# Fitting a minibinder to an Arthrobacter transcription initiation protein

A tryptophan stands out on one helix of our target, a transcription initiation protein from Arthrobacter. The site around it combines aromatic rings, acidic side chains and a strand rich in glycine and alanine.

Target sequence: MDEFVILLPDDEAAWERLGPAGQEAVYEQHREFARRLEEGGHVLAGGAELDPPRTAKTVRRVAGRTIVSDGPPTDAAEQLSGFYLVQTADPEGLVQACSLLAAGSPVEIRRVARHDTD

Starting minibinder, 90 residues: SRELRMPVEFIERIIRNVVRRYPDIRDIRELDRLKRELEGASEEEREEIFRRIVATGERVVEDVRRKHPGDRGFFILLTQLGSVIVALAS

All structures and binding effects here are computed, not measured. Each mutant is made from and compared with the template, the best design so far.

## 1. p.Glu62Lys

Problem: What does reversing a charge in binder helix 3 do?

Solution: With p.Glu62Lys, computed binding stays about level. Neither side chain keeps a steady contact with the target, which probably explains the indifference. Glu62 stays.

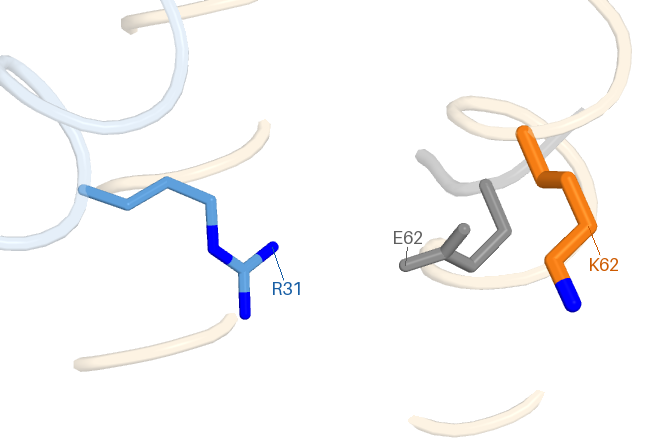
The p.Glu62Lys mutation near target Arg31, with the old side chain gray, the new one orange and the target blue. These views use one predicted model apiece and draw its polar contacts as dashes; some don't hold up in repeat predictions, and the text doesn't count them.

## 2. p.Phe75Tyr

Problem: Does a hydroxyl on this helix 4 ring matter?

Solution: The prediction for p.Phe75Tyr is essentially a tie. Both rings rest against target Trp15, Val26 and His30, although tyrosine lacks the backbone hydrogen bond to His30. The template keeps Phe75.

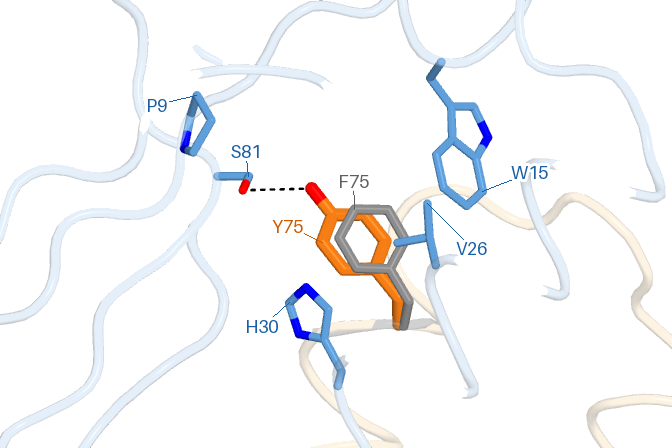
The p.Phe75Tyr mutation with target Trp15, Val26 and His30.

## 3. p.Arg5Tyr

Problem: Can a ring replace a charge in the binder's opening loop?

Solution: Computed binding goes down with p.Arg5Tyr. Arginine forms a salt bridge with target Glu38, hydrogen-bonds to its backbone and touches Val43. The mutant cannot be placed reliably, plausibly because neutral tyrosine cannot supply that charge pairing. Arg5 remains.

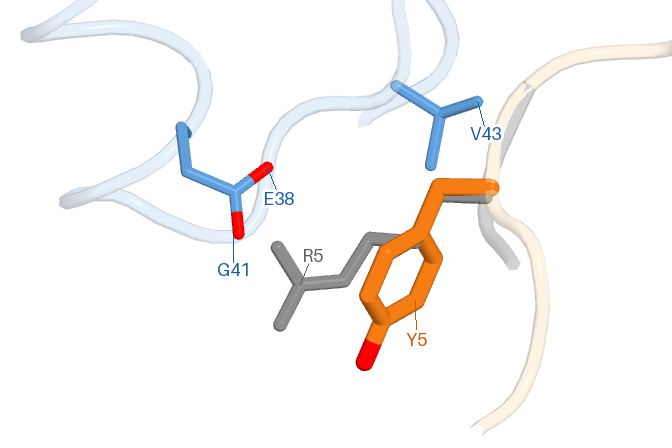
The p.Arg5Tyr mutation with target Glu38, Gly41 and Val43.

## 4. p.Ile76Phe

Problem: How does a larger hydrophobic residue fare here in helix 4?

Solution: The modelled interaction hardly changes with p.Ile76Phe. Both residues meet target Leu8, Glu49 and Ser81. The ring adds target Ala48 and Gly82, but the backbone hydrogen bond to Tyr84 disappears, perhaps offsetting the gain. Ile76 stays.

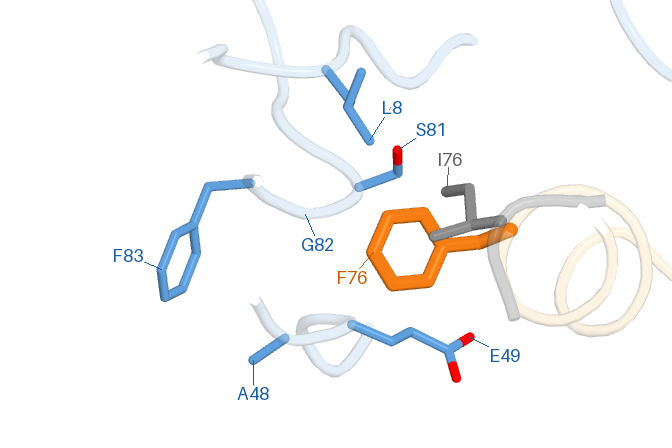
The p.Ile76Phe mutation with target Leu8, Ala48, Glu49 and Ser81.

## 5. p.Val61Phe

Problem: What happens when a helix 3 valine becomes aromatic?

Solution: Mutant p.Val61Phe comes out about even in the prediction. Valine touches target Tyr27, whereas phenylalanine lies against Arg31, apparently an equal trade. The template is unchanged.

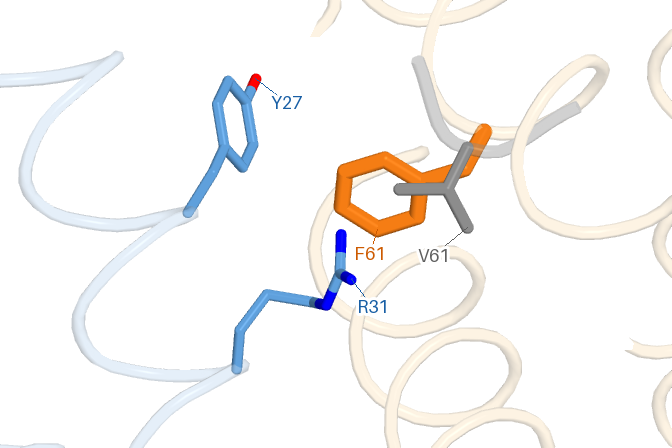
The p.Val61Phe mutation with target Tyr27 and Arg31.

## 6. p.Gln80Ser

Problem: Does the length of this polar helix 4 side chain matter?

Solution: The modelled interaction gets weaker with p.Gln80Ser. Glutamine leans on target Tyr84, while the mutant has no dependable bound arrangement. Serine may be too short to span the gap, and Gln80 is retained.

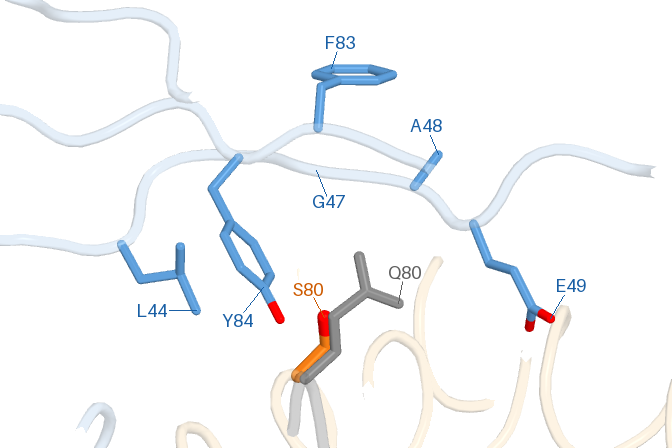
The p.Gln80Ser mutation with target Leu44, Gly47 and Tyr84.

## 7. p.Ile76Leu

Problem: What if position 76 keeps its size but changes its branching?

Solution: Computed binding holds roughly steady with p.Ile76Leu. Leucine retains target Glu49 and Ser81 but loses Leu8 and the backbone hydrogen bond to Tyr84. Nearby, target His30 loses its packing with binder Phe75 and its hydrogen bond with binder Thr79, which gains target Tyr27. The contacts do not explain why these losses cost so little. Ile76 stays.

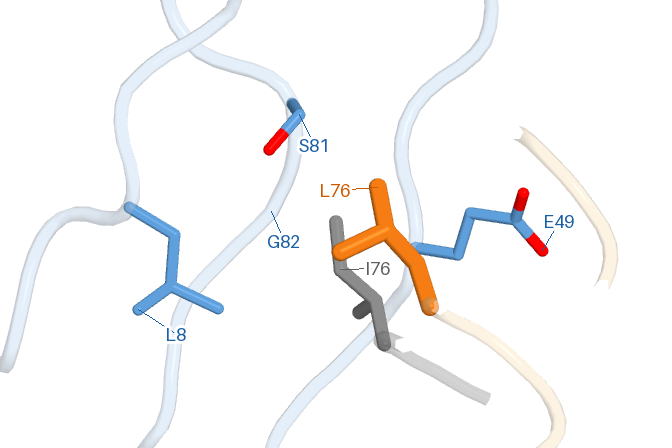
The p.Ile76Leu mutation with target Leu8, Glu49 and Ser81.

## 8. p.Leu77Tyr

Problem: How does tyrosine compare with leucine at the next helix 4 position?

Solution: Computed binding goes up, and p.Leu77Tyr enters the template. Leucine only grazes target Glu49. Tyrosine covers Ala48 and Glu49 and hydrogen-bonds to the Glu49 backbone, suggesting that a flat ring with a polar tip suits this strand.

Elsewhere, binder Arg5 gains target Gly41, and binder Met6 leaves target Leu44. Binder Phe10 shifts from target Leu44 and Gly46 to Val43 and Gln87.

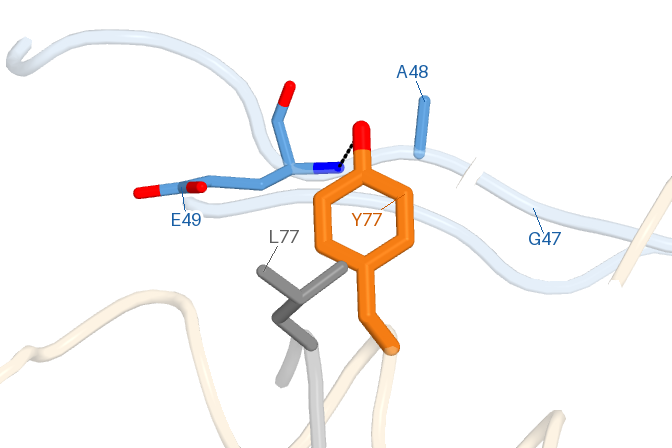
The p.Leu77Tyr mutation with target Gly47, Ala48 and Glu49.

## 9. p.Ala87Arg

Problem: What does a long, positive side chain do near the end of helix 4?

Solution: Mutant p.Ala87Arg comes out far behind in the prediction. Alanine just brushes target Glu38. Despite that nearby negative charge, arginine yields no trustworthy complex. It might crowd the interface or compete with binder Arg5. Ala87 stays.

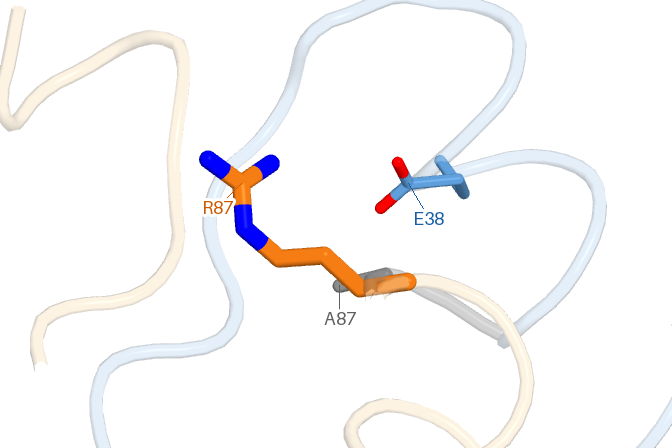
The p.Ala87Arg mutation with target Glu38.

## 10. p.Arg21Met

Problem: Can neutral methionine take over from arginine in helix 1?

Solution: With p.Arg21Met, the modelled interaction weakens. The salt bridge to target Glu49 vanishes, and methionine finds no lasting partner. Binder Tyr77 also loses its hydrogen bond to that glutamate's backbone. The charge seems to matter, and the template keeps Arg21.

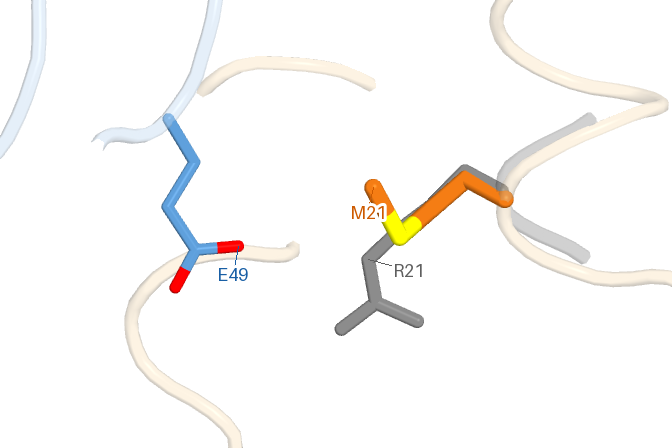
The p.Arg21Met mutation with target Glu49.

## 11. p.Gly82Glu

Problem: What follows when a glycine in binder helix 4 becomes acidic?

Solution: The prediction puts p.Gly82Glu ahead, making it the new template. Glycine scarcely reaches target Ala34, while glutamate rests against Ala34 and Arg31 and forms a salt bridge with the latter. That pairing, perhaps helped by a steadier helix, appears to outweigh losing the hydrogen bond from binder Tyr77 to the target Glu49 backbone.

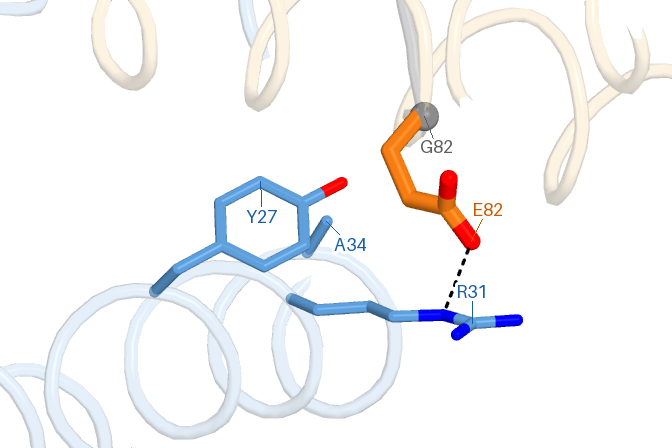
The p.Gly82Glu mutation with target Tyr27, Arg31 and Ala34.

## 12. p.Arg13Phe

Problem: How does phenylalanine fare in place of this helix 1 arginine?

Solution: Computed binding drops sharply with p.Arg13Phe. In the template, arginine donates a hydrogen bond to the backbone of target Ala45. A phenyl ring cannot, which may be why the mutant finds no convincing placement. Arg13 remains.

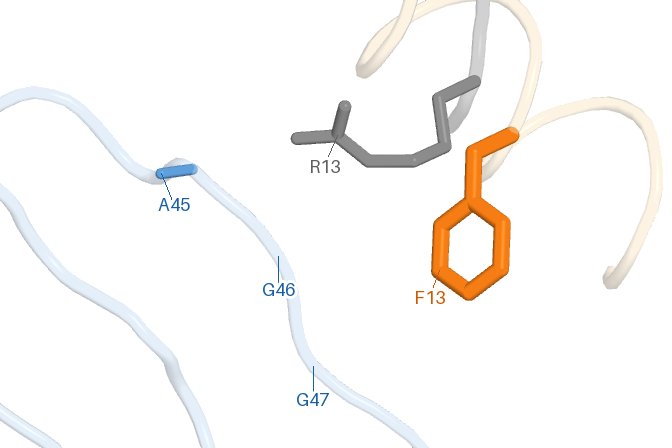
The p.Arg13Phe mutation with target Ala45, Gly46 and Gly47.

## 13. p.Val86Leu

Problem: Does an extra carbon late in helix 4 make a difference?

Solution: The modelled interaction gets stronger, so p.Val86Leu is carried forward. Valine contacts target Arg35 and Glu38, and leucine extends to Ala34 too, probably fitting this helix face more closely. Binder Glu82 gives up Ala34 and gains a hydrogen bond to target Tyr27, while binder Arg5 leaves target Gly41.

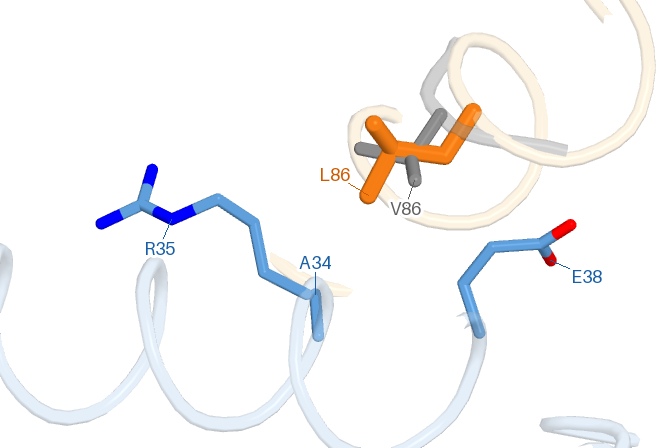
The p.Val86Leu mutation with target Ala34, Arg35 and Glu38.

## 14. p.Phe10Tyr

Problem: What does a hydroxyl do on this helix 1 ring?

Solution: For p.Phe10Tyr, computed binding is much the same. Both rings contact target Val43, Ala45 and Gln87. Tyrosine adds a hydrogen bond to Gln87, and binder Arg5 regains target Gly41. The new bond may only repay the cost of displacing water. Phe10 stays.

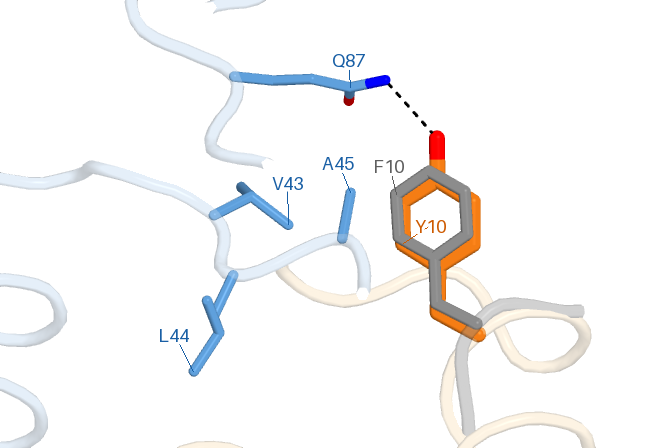
The p.Phe10Tyr mutation with target Val43, Ala45 and Gln87.

## 15. p.Ile76Phe

Problem: How does phenylalanine at position 76 fare in the current template?

Solution: Here p.Ile76Phe comes out behind in the prediction. The ring keeps isoleucine's contacts with target Leu8, Ala48, Glu49, Gly82 and Tyr84, adding Ser81 and Phe83. Binder Phe75 gains a backbone hydrogen bond to target Tyr84, and binder Arg5 reaches target Gly41. These gains leave the decline unexplained. Ile76 is retained.

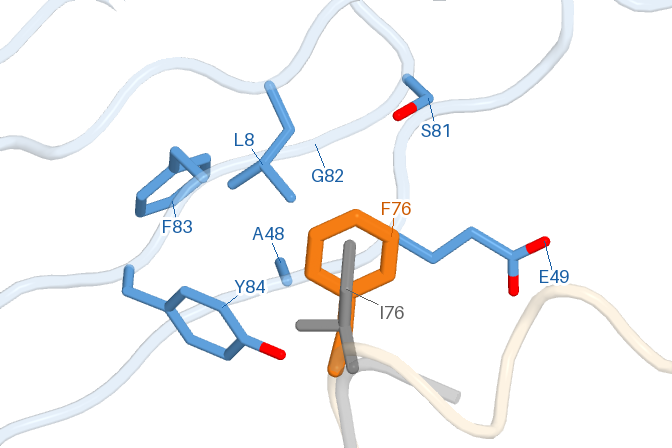
The p.Ile76Phe mutation with target Leu8, Ser81, Phe83 and Tyr84.

## 16. p.Ser83Ile

Problem: What if a small polar residue in helix 4 turns hydrophobic?

Solution: Computed binding goes down with p.Ser83Ile. Serine touches target Leu44, and isoleucine adds Ala34 and Leu37, while binder Glu62 gains a salt bridge to target Arg31. However, binder Phe10 slides from target Val43 and Gln87 to Leu44 and Gly46, and binder Arg13 loses its hydrogen bond to target Ala45. The added bulk may displace helix 1. Ser83 stays.

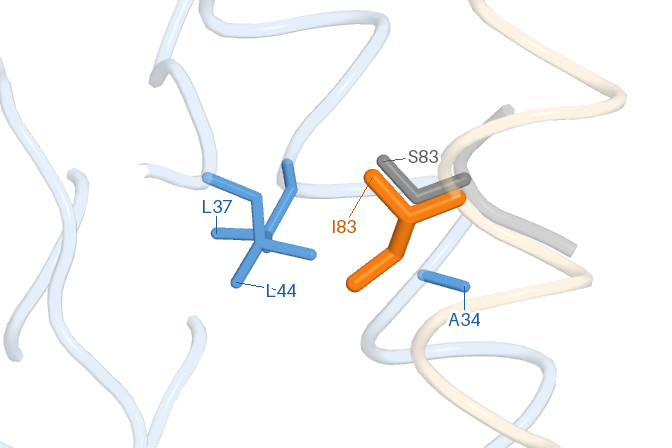
The p.Ser83Ile mutation with target Ala34, Leu37 and Leu44.

## 17. p.Phe75Tyr

Problem: How does tyrosine at position 75 fare in the current template?

Solution: This time p.Phe75Tyr strengthens the modelled interaction and is kept. Phenylalanine now touches only target Trp15 and Tyr27, and tyrosine adds Val26 and His30. Binder Arg5 also recovers target Gly41. In the starting design phenylalanine already reaches Val26 and His30, which may explain the earlier tie.

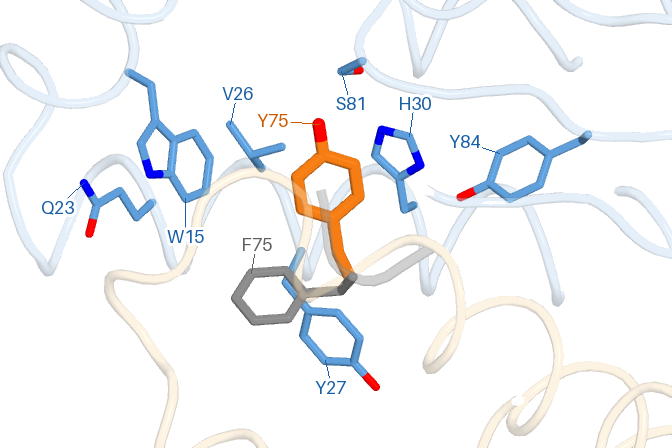
The p.Phe75Tyr mutation with target Trp15, Val26, Tyr27 and His30.

## What this target wants

The best design combines p.Phe75Tyr, p.Leu77Tyr, p.Gly82Glu and p.Val86Leu. It comes out far ahead of the start in the prediction, with a confidently modelled interface.

Final sequence: SRELRMPVEFIERIIRNVVRRYPDIRDIRELDRLKRELEGASEEEREEIFRRIVATGERVVEDVRRKHPGDRGFYIYLTQLESVILALAS

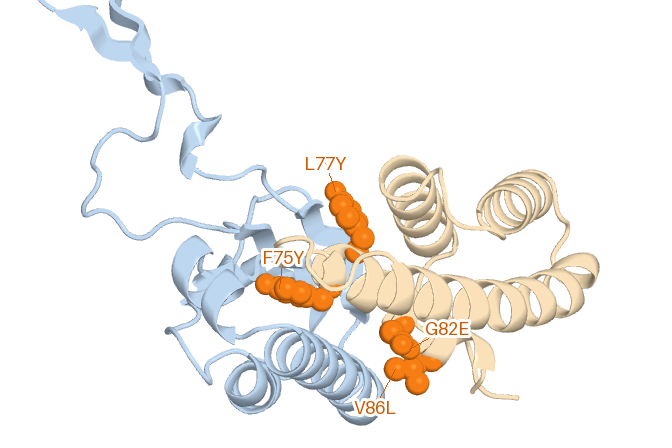
The final complex, with the target pale blue, the binder pale orange and the side chains that differ from the start as orange spheres.

The predictions favor an interface carried by binder helix 4. They prefer tyrosine at 75 among target Trp15, Tyr27 and His30, and tyrosine at 77 over target Ala48 and Glu49. Glutamine at 80 reaches target Tyr84, glutamate at 82 pairs with target Arg31, and leucine at 86 fits against target Ala34, Arg35 and Glu38.

Around that core, they favor binder arginines at 5 and 21 for target Glu38 and Glu49, and at 13 for the strand backbone. Binder Arg65 and Arg72 also form salt bridges, though no mutant tests them.

The predictions argue against replacing arginine 5, 13 or 21 with an aromatic or hydrophobic residue, shortening binder Gln80, or adding bulk at binder positions 83 and 87. A ring at 76 is neutral at best. Extra contacts alone do not ensure stronger computed binding, and a mutation that ties in one template can help or hurt in another.